# Reshaping a minibinder against a tail protein

The target is a tail protein, or possibly one domain of it: MNEKQMLEFTKDIASPFAKELHARSLANVGTILYLSKKGIIDLNDYLNFMNELKEGLMQSDDYEQETKEAIQAEFDFYRERLIG

The starting design is a 94-residue minibinder: DPIVDILLYRLRIYARSGKSLQQFIDDFARLVGEVNPKAGEGLRVIFRRALASGPDSFRTVLKAFLIEVKKIMGQPFSEERLDRAIDRVLREFQ

Predicted complex (target, then binder):
């Protein structure tokens, strides 16, 4: 198997995994929105809690900068869809 | 769930714990398989094959996996910084 074939196979493996992970993230957003609409949670309180968790992770020395950027992007993904 | 987003962190923990890349591949494939069983099986096969071909092949396959996931998830990334992060972590296994 040459390098081009390995890269194509890797993308074929990564793509369905990433799509399912993305779908699970959207389902989580939907659950949070439902709970908020039913009055079970306060959405602003939830978002403040999430921001506190994110800031704690950003202050950790255990993560590489690239990992911290990914964590930030994940939290921004949730915020955008919950507010928006 | 940031499983992919913390992959480099997990690799660093494995290197410092004296665990092998083979052990990492098996554990990470299991985690990926909890989301998508076929992807877990495929990841185990391609990561093991790449590692057997040499460290440059493993690096290339690892980078391709991370990039594809980040693209689909809509996460921004810098290829230059990703390259540096991968190289730093893999050097710890040596």
């Amino acid at each position: 198997m040459n390098e081009k074939q390995m890269l194509e196979f890797t993308k074929d493996i990564a793509s369905p995994f990433a799509k399912e992970l993305h779908a699970r993230s959207l389902a989580n957003v939907g659950t949070i929105l439902y709970l908020s609409k039913k009055g079970i949670i306060d959405l602003n309180d939830y978002l403040n809690f999430m921001n506190e968790l994110k800031e704690g992770l950003m202050q950790s020395d255990d993560y590489e900068q690239e990992t911290k950027e990914a964590i930030q992007a994940e939290f921004d993904f949730y915020r955008e869809r919950l507010i928006g | 769930d940031p499983i992919v987003d913390i992959l480099l962190y997990r690799l660093r923990i494995y290197a410092r714990s004296g665990k092998s890349l083979q052990q990492f591949i098996d554990d990470f494939a299991r985690l990926v398989g909890e989301v998508n069983p076929k992807a877990g099986e495929g990841l185990r096969v391609i990561f093991r094959r790449a590692l057997a071909s040499g460290p440059d092949s493993f690096r290339t396959v690892l980078k391709a996996f991370l990039i594809e996931v980040k693209k689909i998830m809509g996460q921004p990334f810098s290829e230059e910084r990703l390259d540096r992060a991968i190289d730093r972590v893999l050097r710890e296994f040596q």

The site is mostly helical. One stretch of the target presents hydrophobic M6, F9, A14, F17, A18 and L21, largely to the binder's second, third and fourth helices. Another is rich in acids (D62, E64, E66, E69 and E74) and meets the binder's opening residues and fifth helix.

All structures and binding changes here are computed predictions, not laboratory observations. Each variant is built on the working design, the best one so far, and compared with it.

## I46F+V69L

What happens when two hydrophobic side chains grow? I46F+V69L is predicted to bind much more weakly. Binder I46 originally rests on target M6 and F9, and V69 on target F17 and A18. The variant cannot be placed reliably, so contacts cannot show which change is responsible.

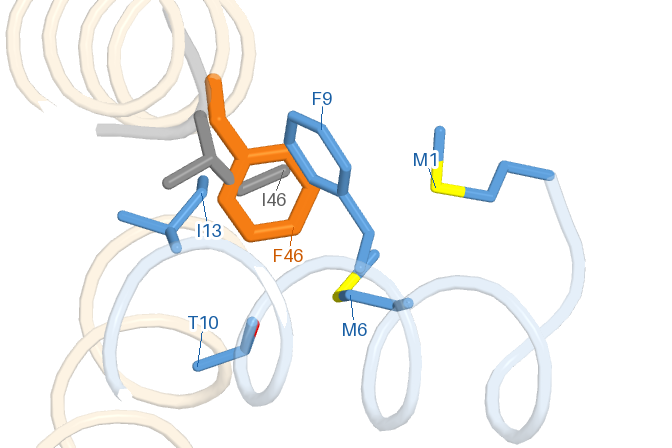
I46F near target M6, F9 and I13, with the old side chain gray, the new one orange and target residues blue. Each close-up shows one of several predicted models, with close polar atoms joined by dashes; the text goes by what most predictions agree on, which may be fewer bonds.

## E34D+I46W

Does tryptophan fit at 46, alongside a shorter acid at 34? E34D+I46W leaves predicted binding about unchanged and is not kept. W46 keeps target F9 and trades M6 for M1, Q5, E8 and I13, while position 34 still only grazes target R24. Helix 4 loses contacts with target L7 and T10, perhaps offsetting the ring's wider reach.

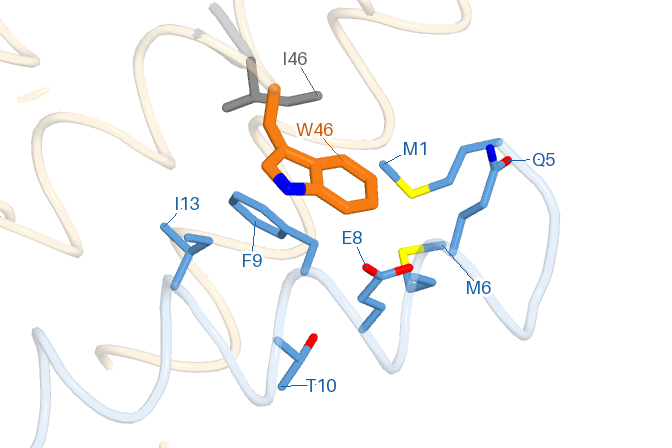
I46W among target M1, Q5, E8, F9 and I13.

## E68D+I72T

How does helix 4 respond to shorter side chains? The modelled interface deteriorates with E68D+I72T. Binder E68 lay against target K11 and A14, and I72 against target S15, A18 and K19. The replacements may fall short of that surface, though their placement is uncertain.

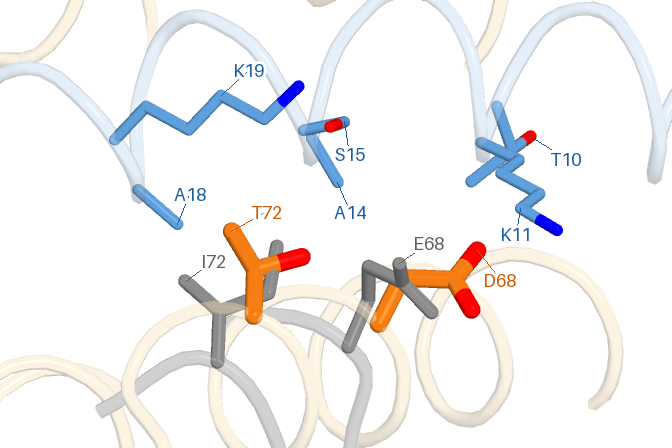
E68D and I72T beside target K11, A14, S15, A18 and K19.

## F65E+Q75L

What comes of an acid at 65 and a leucine at 75? F65E+Q75L brings a large predicted loss, with no dependable binding arrangement. Binder F65 covered target T10, A14 and F17, whereas loop residue Q75 hardly met the target. Putting a charge on a largely nonpolar patch is the likelier cause.

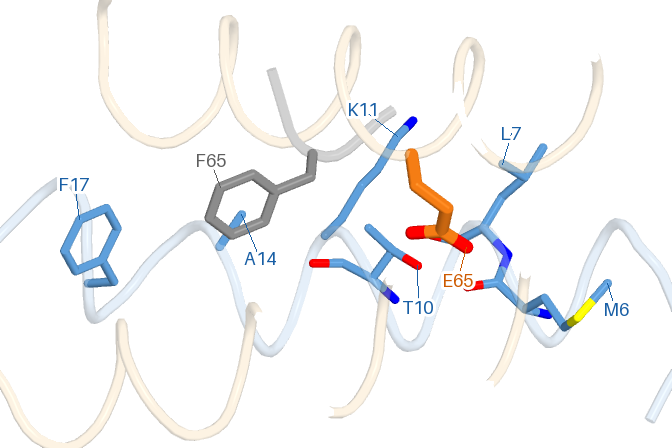
F65E laid onto the earlier design's pose, near target T10, A14 and F17.

## I72K+M73N

Can the end of helix 4 turn polar? I72K+M73N is predicted to impair binding. K72 still lies on target S15, A18 and K19, but brings its positive charge close to that lysine. N73 only brushes the target, where methionine packed against L21 and H22. Repulsion and lost packing may both contribute.

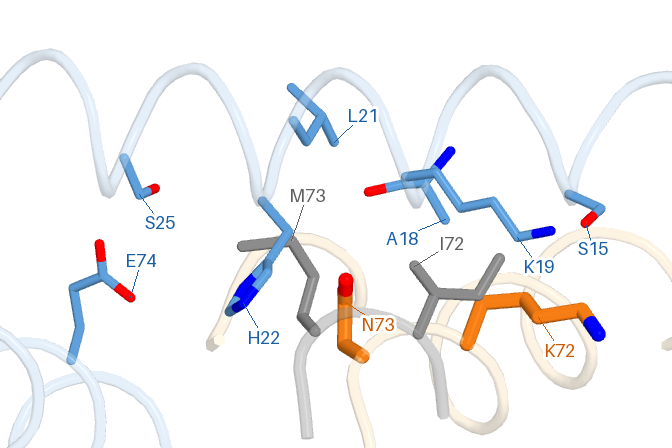
I72K and M73N near target A18, K19, L21 and H22.

## K38E+M73K

What about lysine at 73, with a charge reversal at 38? K38E+M73K is predicted to bind much more tightly and becomes the working design. Position 73 gives up target L21 and H22 for a salt bridge with target E74, and nearby binder K70 gains one with target E66. E38, in helix 3, merely skims target I13.

Pairing helix 4 with the acidic stretch plausibly explains the gain, since lysine has the reach and charge that asparagine lacks. Neither change is tested alone, however, so the credit stays with the pair.

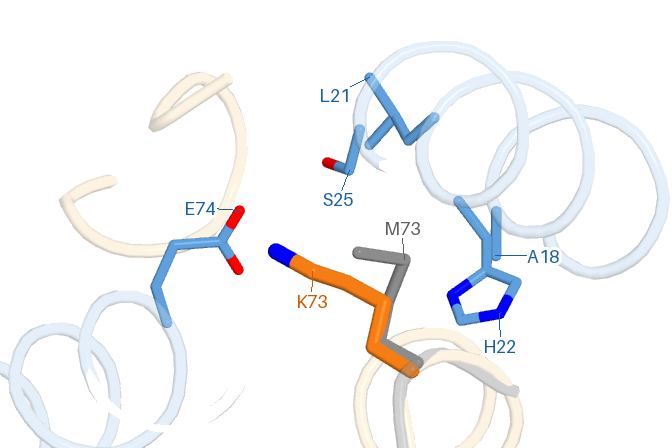
M73K with target L21, H22 and E74.

## D1F+D5W

Do aromatic rings suit the opening loop? D1F+D5W produces a large predicted loss. Position 1 leaves target L21, while W5 keeps target A70 and adds E66. Although an acid near target E74 is gone, binder V4 loses target F17 and K70 loses its salt bridge, suggesting a costly rearrangement.

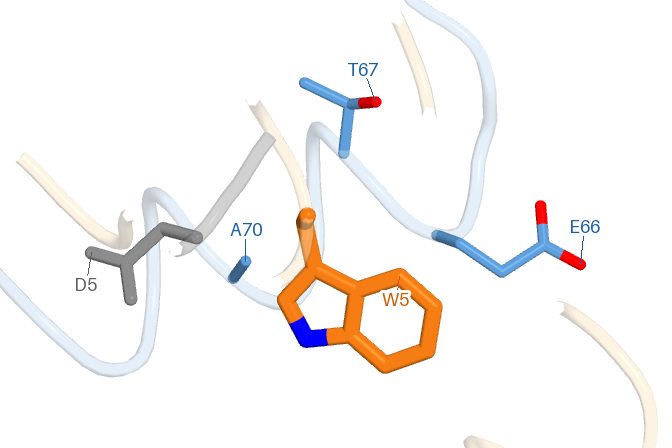
D5W near target E66, T67 and A70, with the old binder laid onto the new pose.

## G42T+I46S

How do small polar residues fare in helix 3? With G42T+I46S, the modelled interface deteriorates sharply and no clear pose emerges. Serine probably cannot replace isoleucine's packing on target M6 and F9. Threonine may also crowd the spot where G42 lightly met target F9 and I13.

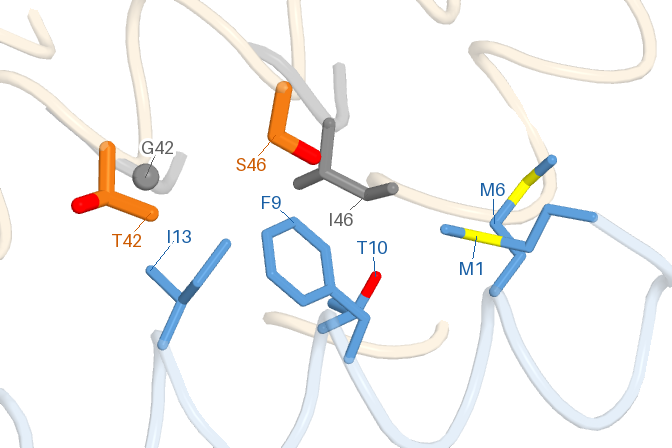
G42T and I46S facing target M6, F9 and I13.

## V32M+F77K

What do methionine at 32 and lysine at 77 do? Much weaker binding is predicted for V32M+F77K. Binder V32, in helix 2, sat against target F17, while F77 had no lasting target contact. Crowding at F17 or a disturbed binder fold is conceivable, but the variant's structure is too uncertain to tell.

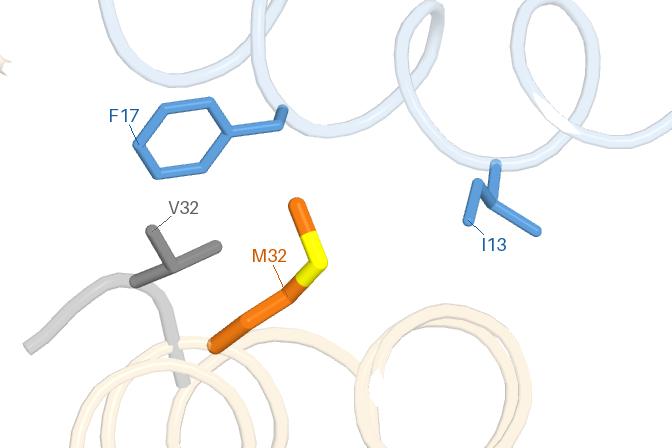
V32M beside target I13 and F17.

## R49V+E68Q

What if two charged residues become neutral? R49V+E68Q is predicted to impair binding severely. Binder R49 leaned on target M1, and E68 on target K11, A14 and S15, a reminder that charged side chains also pack. Without a trustworthy new pose, the cause stays open.

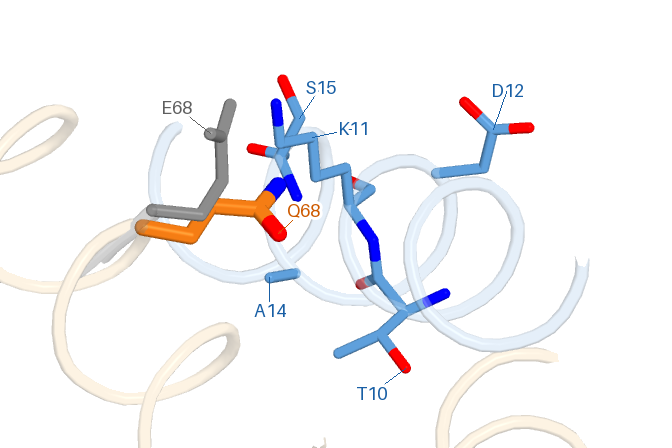
E68Q laid onto the earlier design's pose, near target K11, A14 and S15.

## E68W+K70I

Can hydrophobic residues replace charges on helix 4? The predicted loss from E68W+K70I is large, and the binder finds no settled position. Isoleucine cannot keep K70's salt bridge to target E66, and tryptophan may fit poorly against target K11, A14 and S15.

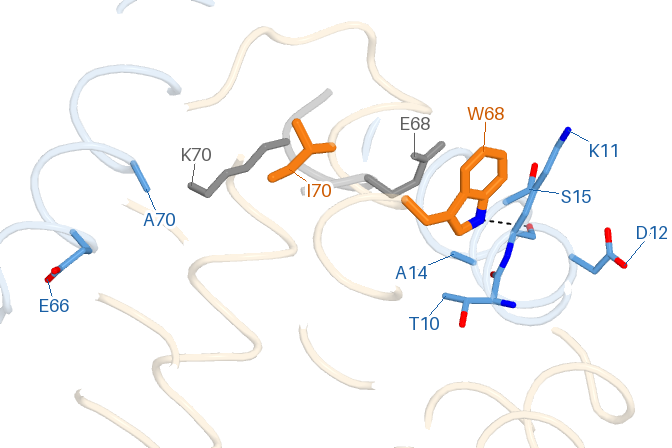
E68W and K70I with target K11, A14, S15 and E66.

## D1E+Q75V

How much do two modest loop changes matter? D1E+Q75V is predicted to bind more weakly. V75 touches target A73 as glutamine did, but E1 only grazes target L21, where aspartate packed. Binder I72 even gains target S15, so the contacts explain little of the loss.

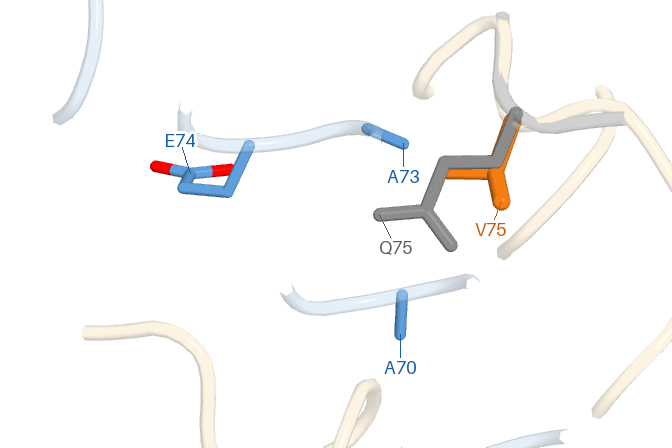
Q75V near target A70, A73 and E74.

## N36S+I46F

How does phenylalanine at 46 behave with serine at 36? N36S+I46F gives a steep predicted loss. F46 covers more of the target, adding M1, T10 and I13. But loop position 36 trades its hydrogen bond with target E20 for contact with F17, and helix 4 loses contacts with target T10 and S15.

Both variants containing F46 fare badly, yet the larger tryptophan was tolerated, so bulk alone is an unlikely explanation.

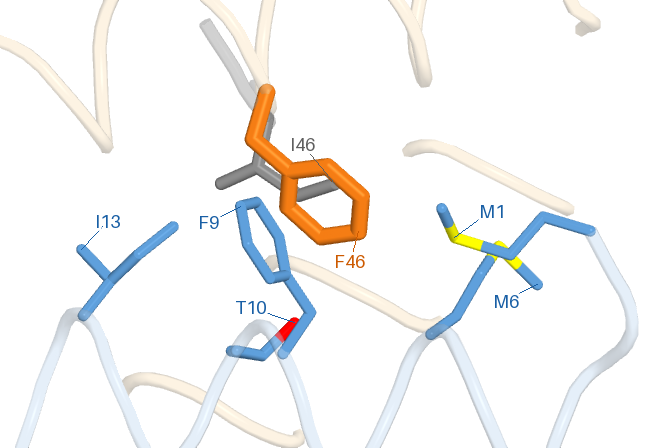
I46F among target M1, M6, F9, T10 and I13.

## R81E+R88E

What follows from reversing two charges on helix 5? The modelled interface deteriorates greatly with R81E+R88E. Binder R81 formed a salt bridge with target E69, and R88 with target E64. Now E81 faces a like charge and E88 makes no steady contact, which suggests this acidic stretch needs positive partners.

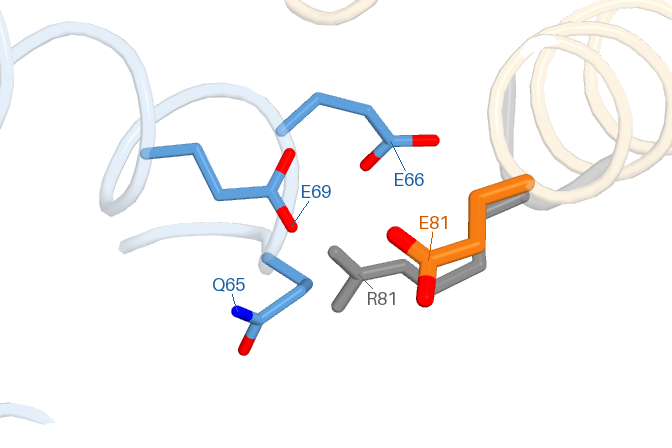
R81E beside target Q65, E66 and E69.

## I6Q+V35K

Can positions 6 and 35 take polar side chains? I6Q+V35K is predicted to bind far more weakly, with no reliable docking. Binder I6 rested on target T67, and V35 on target F17, L21 and R24. Lysine seems ill suited to a hydrophobic patch bordered by arginine, though I6Q may share the blame.

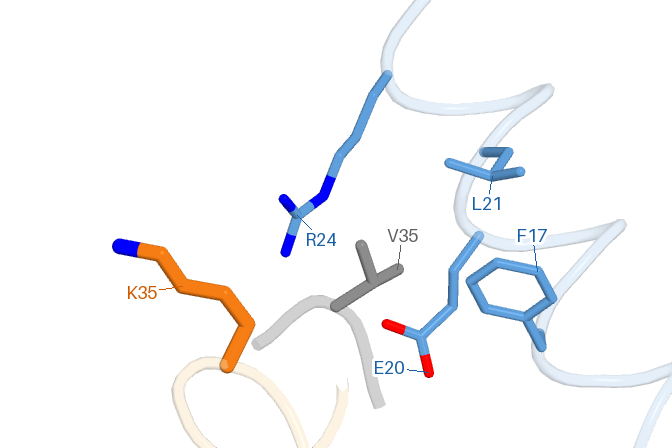
V35K laid onto the earlier design's pose, near target F17, E20, L21 and R24.

## F65N+Q75M

What about a neutral amide at 65, with methionine at 75? F65N+Q75M carries a large predicted loss and leaves the pose unresolved. Binder Q75 had touched target A73, and F65 target T10, A14 and F17. Both polar replacements of F65 accompany heavy losses, pointing to the missing ring, although position 75 changes each time too.

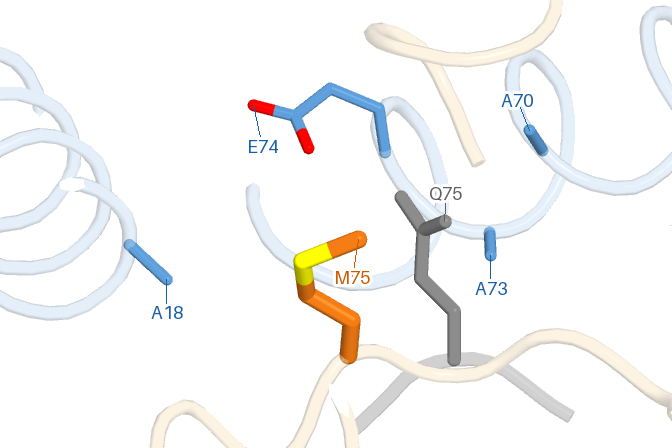
Q75M laid onto the earlier design's pose, near target A70, A73 and E74.

## E34I+R88F

How do nonpolar residues perform at 34 and 88? E34I+R88F is predicted to impair binding greatly. Position 34 stays at the fringe of target R24, but phenylalanine at 88 forfeits the salt bridge to target E64, and binder V69 slips off target F17. As with R88E, losing that bridge is a plausible cause.

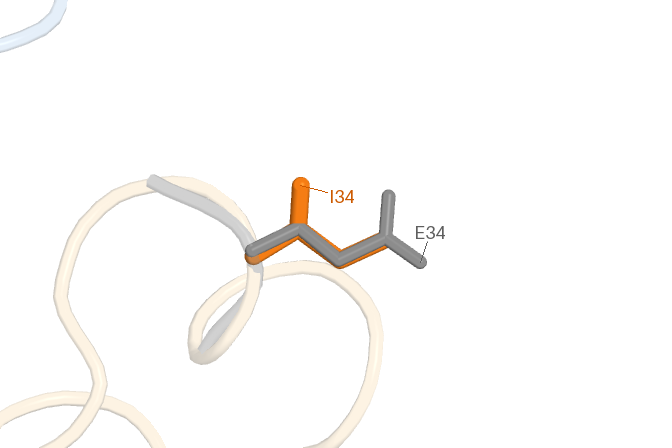
E34I, with no target residue close enough to draw.

## L43V+T60Y

What results from shrinking 43 and enlarging 60? Weaker binding is predicted for L43V+T60Y. Position 43 remains only marginally in touch with target I13. Threonine at 60 met both target E3 and L7, whereas tyrosine keeps only E3, so the ring may sit poorly here.

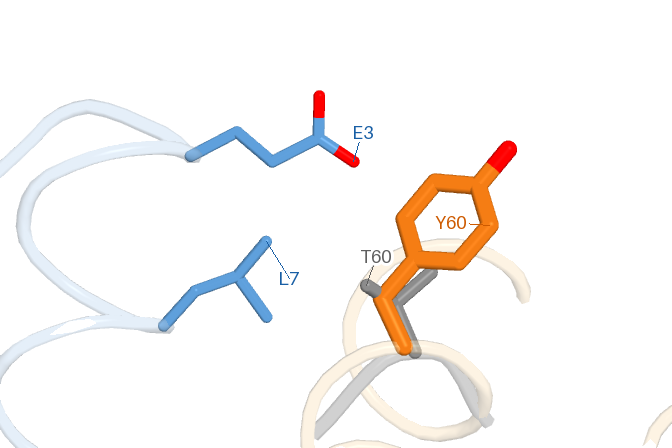
T60Y beside target E3 and L7.

## T60K+V61A

What does lysine do at 60, next to a smaller residue at 61? T60K+V61A yields a predicted gain and is carried forward. K60 forms a salt bridge with target E3, and position 61 shifts from target T10 to M6. Elsewhere, binder R16 pairs with target D62, and binder L43 settles against target I13.

These additions appear to outweigh some lost packing and the approach of binder D56 to the like-charged target E3. Each change's share is unknown.

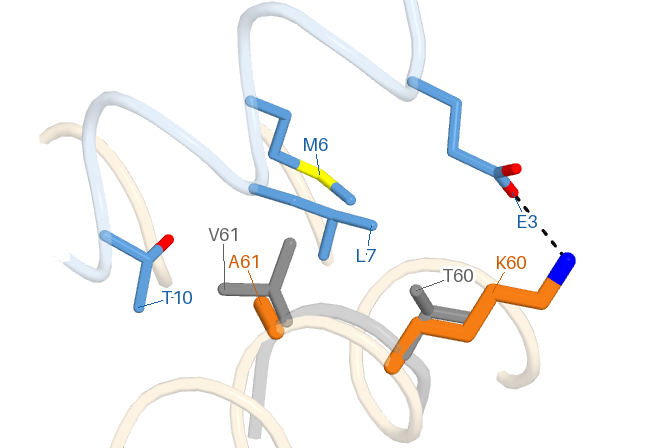
T60K and V61A with target E3, M6, L7 and T10.

## The resulting design: K38E+T60K+V61A+M73K

The best design overall has this sequence: DPIVDILLYRLRIYARSGKSLQQFIDDFARLVGEVNPEAGEGLRVIFRRALASGPDSFRKALKAFLIEVKKIKGQPFSEERLDRAIDRVLREFQ

It is predicted to bind much more tightly than the starting design, and its interface is modelled with confidence.

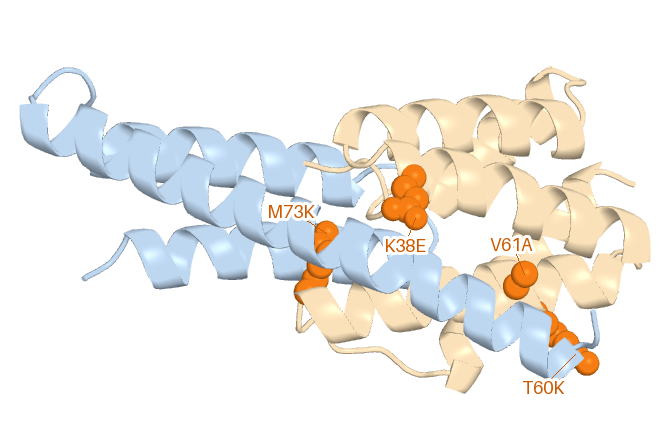
The final complex, with the target pale blue, the binder pale orange and the changed side chains as orange spheres.

## What this target wants

The predictions favor a hydrophobic center. Binder V4, V32, V35, F65 and V69 gather around target F17, while I46 covers target M6, F9 and I13. Compact nonpolar residues and a ring at 65 appear to suit this surface, supported by binder N36's hydrogen bond to target E20 and the packing of binder E68 and I72.

Around that center, they favor long, positive side chains facing the target's acids. Naming the binder residue first, the pairs are K60 with E3, K70 with E66, K73 with E74, R16 with D62, R81 with E69, and both R12 and R88 with E64.

They argue against making the center polar, removing those salt bridges or placing lysine beside target K19 or R24. No variant that adds an aromatic ring brings a predicted gain, even when the ring touches more of the target. Because every variant pairs two changes, these preferences for single positions remain inferences.